Designing a minibinder for the exposed strand of a phage ABA sandwich domain

An exposed β-strand poses an awkward chemical problem. Its backbone offers hydrogen bonds, but water already satisfies them, so a binder must replace that water while accommodating a mix of greasy and charged side chains. The strand here belongs to a phage ABA sandwich domain-containing protein from Pseudomonadota, and the binder has 71 residues. Binding was never measured: every structure and outcome below is a computer prediction.

Target sequence: MTDRELLELAAKAAGIEGKHFESENGIHIHTGIYRPGLDYYWNPLISDSEAFRLAVDLQLCTSTGELVCAASWPPHSAWLHEVVEKHDGDKRAAMRRAITRAAAEIGRQME

Starting binder: MSKEEVIKIVMMLNGIKNPTIVFAKSLEEVKRLIAEGKRPDIYLLEDGSAVVVRKNGTPTHYIVSEEEENQ

The two are predicted to dock like this:
């Protein structure tokens, strides 16, 4: 699954309207779900604050370990789903990716 | 990620040694097998995910990340 597909599904789960875009303004590349009227790219893969808010909004349980980061849902369910992301020393990136992949899985189930 | 790596990670997360493994095509098949009273240590799915029925009786569906390919 590409990062575009991941972000579009995660946005669906979060109730965020927009489409994936990438733009360059000379020095910077902006990528993520473009928020209409806000001139703003939503991207929990690269933003700690957006990943944290996403985890809170979807009630994800997060964990970090020596070799993996994980995000699990739903709370109080007969069945748990858990995304497990290996990390190579960059636990924050792995945690953001686990959260975003969990959100994308939730979005996929919403049709 | 290979199914062998998925099994290793799931074993580590659950403290399992020498797991009994059952292969399944889908979560629906796993749900049916659980309802029938089957209890391997790990259900391994065709899509590379896995299910473990934890000690508290709650089945957990593990979706382990694929290795990254740079585009």
């Amino acid at each position: 699954m590409t990062d575009r597909e991941l972000l579009e599904l995660a946005a669906k789960a979060a109730g965020i309207e927009g489409k994936h875009f990438e733009s360059e303004n000379g020095i910077h590349i902006h990528t993520g779900i473009y928020r209409p009227g806000l001139d703003y790219y939503w991207n929990p893969l690269i933003s700690d604050s957006e990943a944290f808010r996403l985890a809170v909004d979807l009630q994800l349980c997060t964990s970090t370990g020596e070799l993996v980061c994980a995000a699990s849902w739903p709370p109080h369910s007969a069945w748990l789903h858990e995304v497990v992301e290996k990390h190579d020393g960059d636990k924050r990136a792995a945690m953001r990716r686990a959260i975003t992949r969990a959100a994308a899985e939730i979005g996929r189930q919403m049709e | 990620m290979s199914k062998e790596e998925v099994i290793k990670i799931v074993m580590m997360l659950n403290g399992i040694k020498n797991p009994t493994i059952v292969f399944a095509k889908s979560l629906e098949e796993v749900k049916r097998l659980i309802a029938e009273g089957k209890r391997p240590d790990i259900y391994l799915l065709e899509d590379g995910s896995a299910v473990v029925v934890r000690k508290n009786g709650t089945p957990t569906h593990y979706i382990v990340s694929e290795e990254e390919e740079n585009q």

In the starting model, the binder's fourth strand pairs with the target backbone at L80, E82 and V84. Its first helix lies against target V84 and K86, and its second covers target W79. Each mutant is made from the running best and compared with it. All substitutions are in the binder.

Mutant 1. I to L at position 9 and V to A at position 51 are disfavored by the calculation. In the first helix, residue 9 trades target K86 for V84. In the third strand, the shorter A51 no longer reaches target W79, and leaving that ring less covered may be the cost.

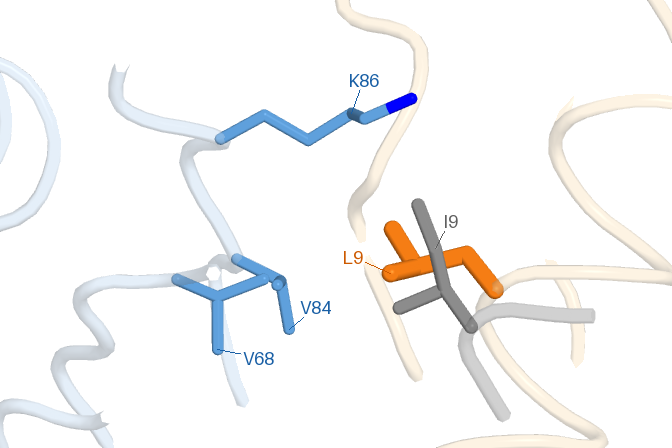
I to L at position 9 near target V68, V84 and K86, with the old side chain gray, the new one orange and target residues blue. Only one of the repeated predictions is pictured each time, with dashes for its possible hydrogen bonds; a bond that most other predictions lack is treated as absent in the text.

Mutant 2. With L to F at position 13, T to N at 60, E to S at 66 and E to A at 67, the modelled interface deteriorates. F13 reaches target V68 as well as V84, and N60 adds a hydrogen bond to target E82. Binder T58 loses target L80, however, and the extra contacts bring no net gain.

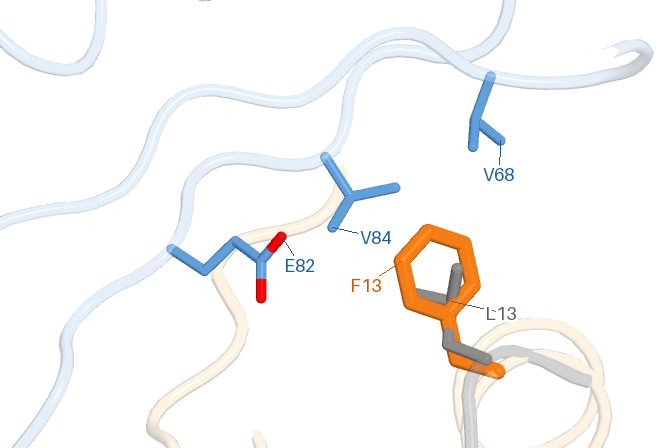
L to F at position 13, beside target V68, E82 and V84.

Mutant 3. L to E at position 13 and Y to E at position 62 are strongly disfavored, and no reliable binding pose emerges. L13 rests on target V84 and Y62 on target E82. The substitutions would put one carboxylate against hydrocarbon and another beside a like charge, both plausible penalties.

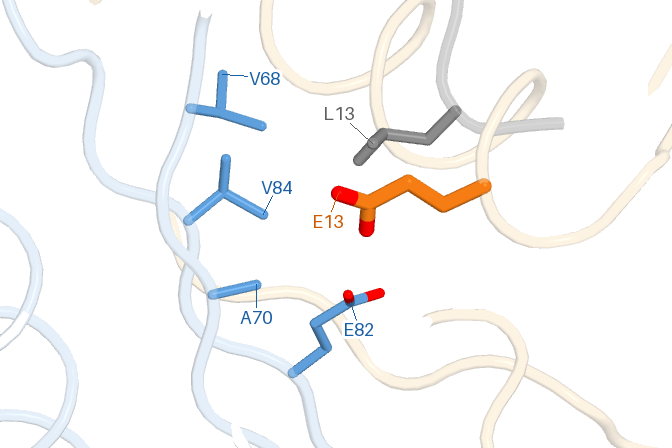
L to E at position 13, with target V68, A70, E82 and V84.

Mutant 4. T to E at position 60, H to W at 61, Y to K at 62 and I to F at 63 make the modelled interface deteriorate sharply. The binder cannot be placed with confidence. The original residues form the middle of the pairing strand, spanning target L80 to V84, and larger rings at 61 and 63 may crowd it.

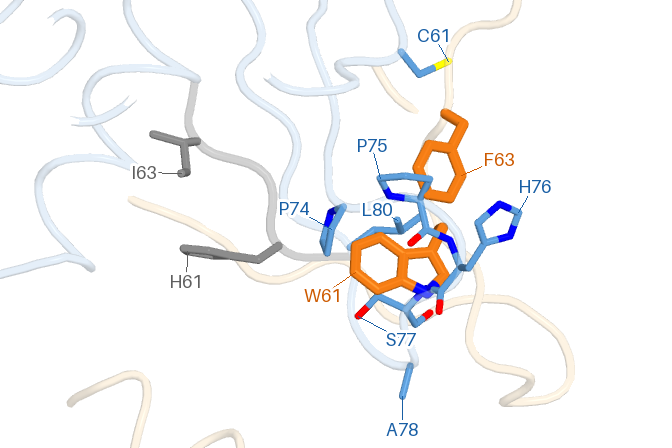
H to W at position 61 and I to F at 63, overlaid on the earlier pose near target P74, P75, H76 and L80.

Mutant 5. The calculation heavily disfavors I to D at position 9, V to W at 30, P to W at 59 and I to L at 63. The pose is again uncertain. P59 lies against target W79 and V30 grazes it, so two added tryptophans could overfill that region, though the other substitutions may contribute.

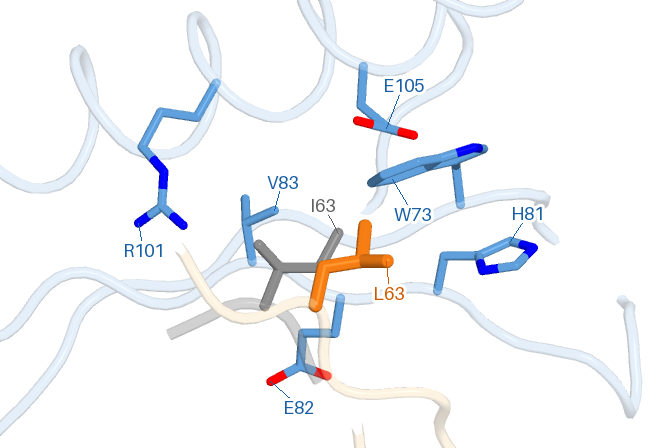
I to L at position 63, among target W73, V83, R101 and E105.

Mutant 6. With L to I at position 13, T to R at 58, P to S at 59 and H to Q at 61, the modelled interface improves. Unlike proline, serine has a backbone NH, and S59 extends the strand pairing to target A78, which R58 also touches. Q61 keeps histidine's hydrogen bonds, while I13 contacts both target V68 and V84. Farther along, binder E66 gains a salt bridge to target R97 and S65 loses its backbone bond to V84. The extension at 59 is an appealing explanation, but no substitution is isolated. All four enter the running best.

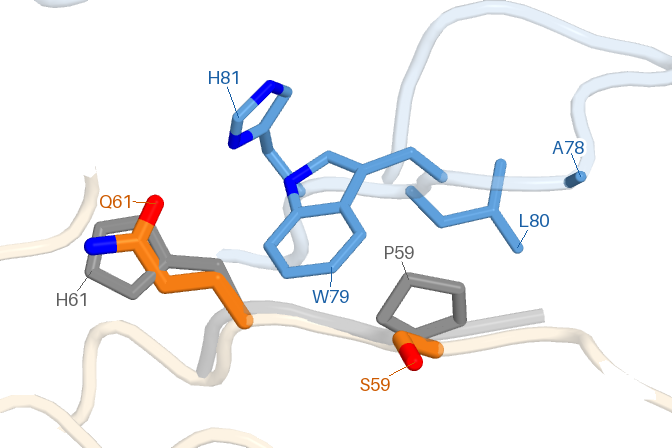
H to Q at position 61 and P to S at 59, facing target A78, W79, L80 and H81.

Mutant 7. V to E at position 64 and Q to N at position 71 are strongly disfavored, leaving no trustworthy pose. Q71, at the chain's end, has no lasting target contact, whereas V64 sits against target V84. Charge on that hydrophobic contact is the likelier culprit.

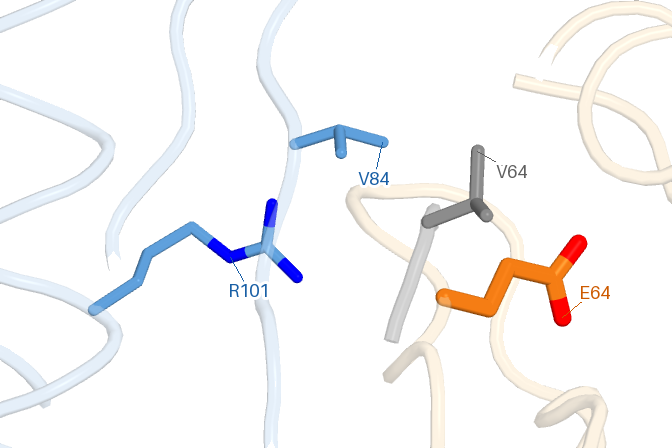
V to E at position 64, near target V84 and R101.

Mutant 8. After S to T at position 59 and Y to R at position 62, the modelled interface deteriorates badly. T59 keeps serine's backbone bonds, and R62 even forms a salt bridge with target E82. Binder S65 regains its bond to target V84, while E66 loses its R97 salt bridge and its packing against R101. These exchanges do not readily explain so large a drop.

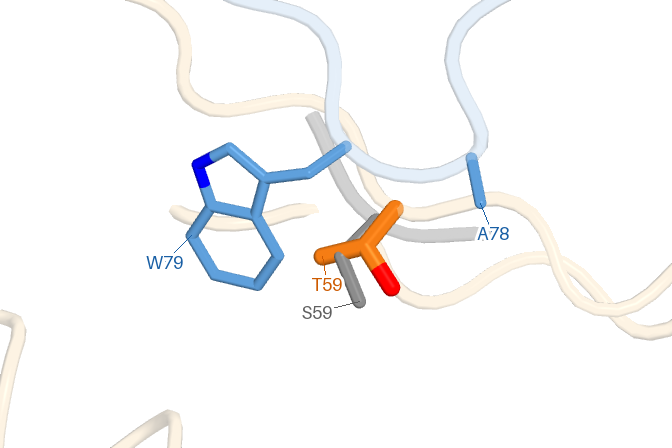
S to T at position 59, beside target A78 and W79.

Mutant 9. Y to L at position 62 and E to V at position 66 are heavily disfavored, with no dependable pose. Leucine removes the ring lying over target E82, and valine cannot make E66's salt bridges to target R97 and R101. Either loss could matter.

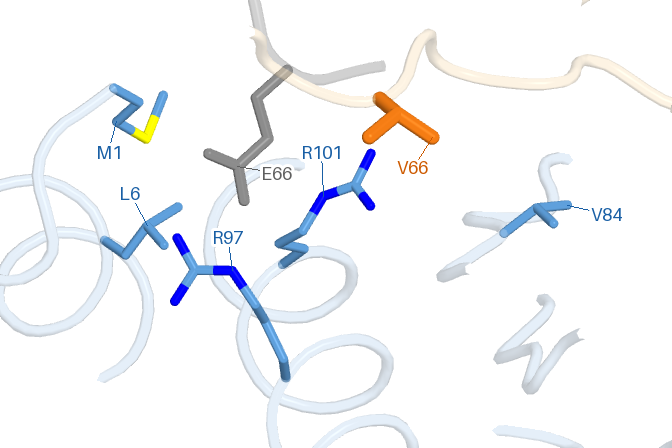
E to V at position 66, superimposed on the earlier pose near target V84, R97 and R101.

Mutant 10. L to W at position 27, R to W at 58, S to F at 59 and Y to L at 62 bring a large deterioration in the modelled interface. W58 spreads over target H76 to A78, and F59 keeps the backbone pairing. But residue 27 loses target W79, and binder I9 and I13 lose their packing partners, suggesting that the added bulk shifts the helices.

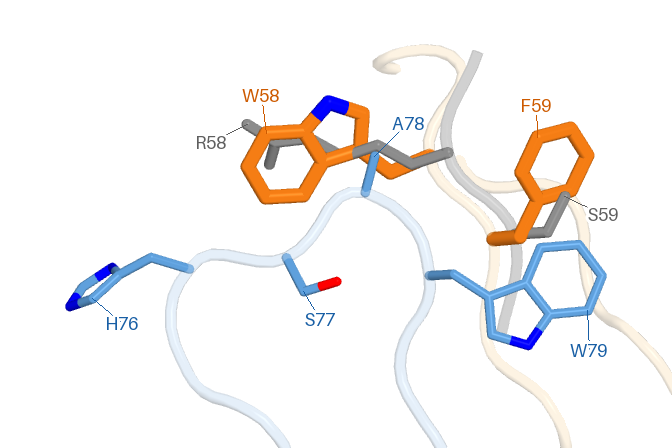
S to F at position 59 and R to W at 58, with target H76, S77, A78 and W79.

Mutant 11. The calculation disfavors M to E at position 12, R to T at 58, S to P at 59 and Q to H at 61. The last three restore starting residues, and the backbone bond to target A78 disappears. That supports a role for the longer pairing, although E12 also sets a charge against target L67.

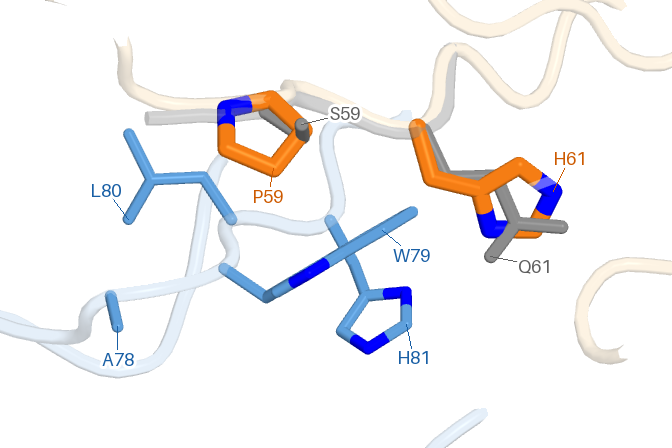
Q to H at position 61 and S to P at 59, opposite target A78, W79, L80 and H81.

Mutant 12. With Q to I at position 61 and E to K at position 67, the modelled interface deteriorates. I61 keeps the backbone pairing and touches target W79 and H81, but cannot supply glutamine's hydrogen bond to H81. Binder V51 also loses W79. Residue 67 has little contact before or after, so position 61 is the likelier cause.

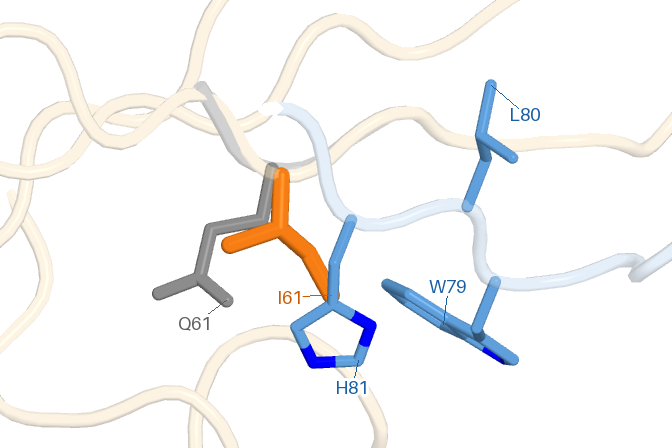
Q to I at position 61, next to target W79, L80 and H81.

Mutant 13. E to L at position 66 and E to Q at position 68 are disfavored. Binder E68 only brushes the target, but E66 pairs with target R97 and R101, and L66 finds no steady partner. Losing those salt bridges probably outweighs relief from the nearby negative charge of target E85.

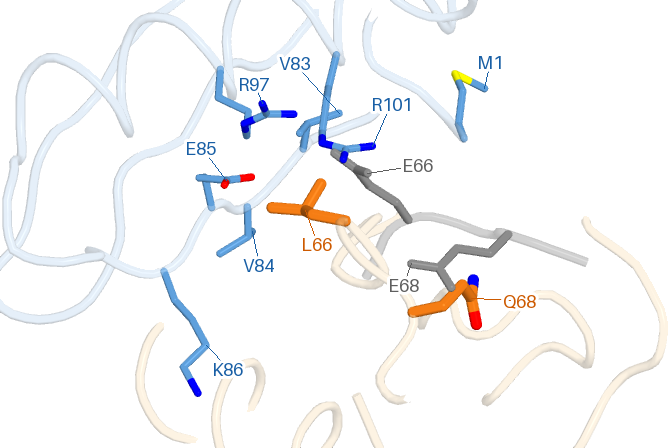
E to L at position 66 and E to Q at 68, near target E85, K86, R97 and R101.

Mutant 14. R to S at position 58 and I to T at position 63 are favored by the calculation. S58 still touches target A78. The smaller T63 gives up packing against target V83 and E105 but keeps its backbone bonds to E82 and V84. Binder S65 now bonds to V84, Y62 packs against it, and M12 takes over target V68 from I13, while E66 loses its R97 salt bridge. Smaller side chains may let the strands settle together. The running best takes both substitutions.

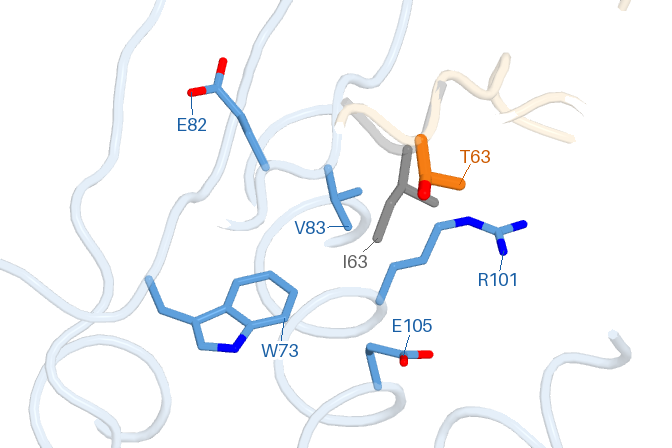
I to T at position 63, among target W73, V83, R101 and E105.

Mutant 15. M to L at position 12 and E to P at position 67 leave the modelled interface essentially unchanged. L12 largely gives up methionine's contacts with target L67 and V68, while P67 settles against target K86 and H87. The effects may cancel, or both may be small. Neither substitution is kept.

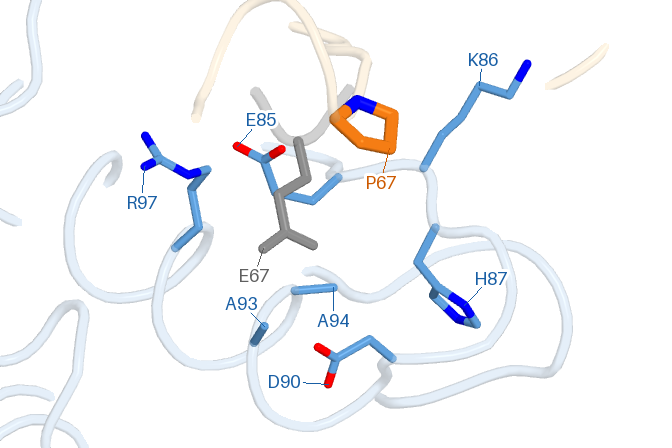
E to P at position 67, near target K86, H87 and D90.

Mutant 16. A to P at position 35, S to V at 59, T to V at 63 and S to D at 65 are strongly disfavored. V63 touches target V83 but loses the backbone bond to V84. D65 loses serine's bonds to target V84 and K86 and sits near the like-charged E85. This end of the pairing appears to fray, and P35, though clear of the target, may disturb the second helix.

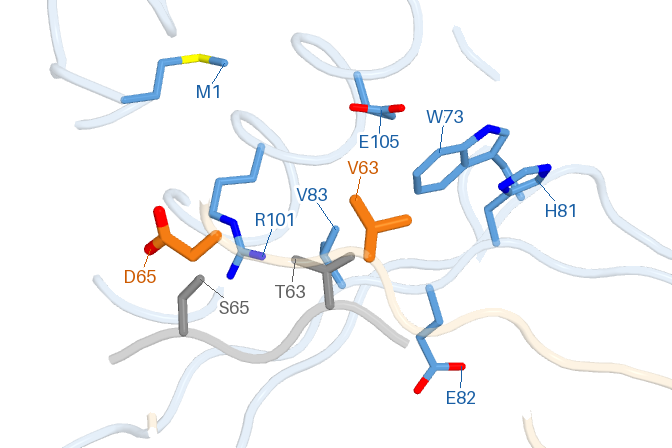
T to V at position 63 and S to D at 65, near target E82, V83, R101 and E105.

Mutant 17. With S to V at position 59 and T to I at position 63, the modelled interface deteriorates. V59 retains the backbone bonds, I63 recovers target V83, and binder E66 regains target R97. However, binder S58 loses target A78, and Y62 and S65 lose their contacts with V84. This partly reverses mutant 14 and hints that threonine suits position 63, though V59 may share responsibility.

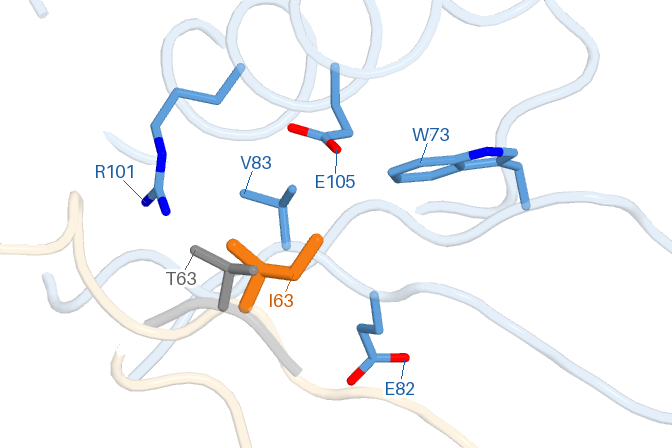
T to I at position 63, with target E82, V83, R101 and E105.

The overall best is mutant 14, carrying I13, S58, S59, Q61 and T63. Its interface is confidently predicted, and the calculation favors it by a wide margin over the start.

Final binder: MSKEEVIKIVMMINGIKNPTIVFAKSLEEVKRLIAEGKRPDIYLLEDGSAVVVRKNGSSTQYTVSEEEENQ

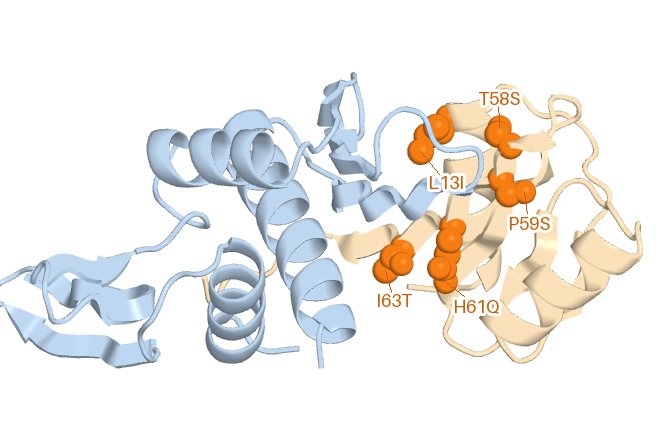
The final complex, with the target pale blue, the binder pale orange and side chains that differ from the start as orange spheres.

For this target, the predictions favor a long backbone pairing, with binder positions 59, 61, 63 and 65 bonding along target A78 to K86. Small polar residues suit 59, 63 and 65, while glutamine at 61 supplies a hydrogen bond to target H81. Around that strand, they favor nonpolar contact: binder L27, I34, V51 and the hydrocarbon stem of K31 on target W79, and binder I13 and V64 on target V84. Binder Y62 and E66 are worth keeping, since every mutant replacing either is disfavored, even though E66's partners vary between models.

The predictions argue against charge facing target V84, an acid at binder position 65, proline at 59, and large new rings along the pairing strand. Because substitutions always come in groups, these preferences are inferences, but together they favor preserving strand pairing and hydrophobic cover over adding an individual salt bridge or side-chain contact.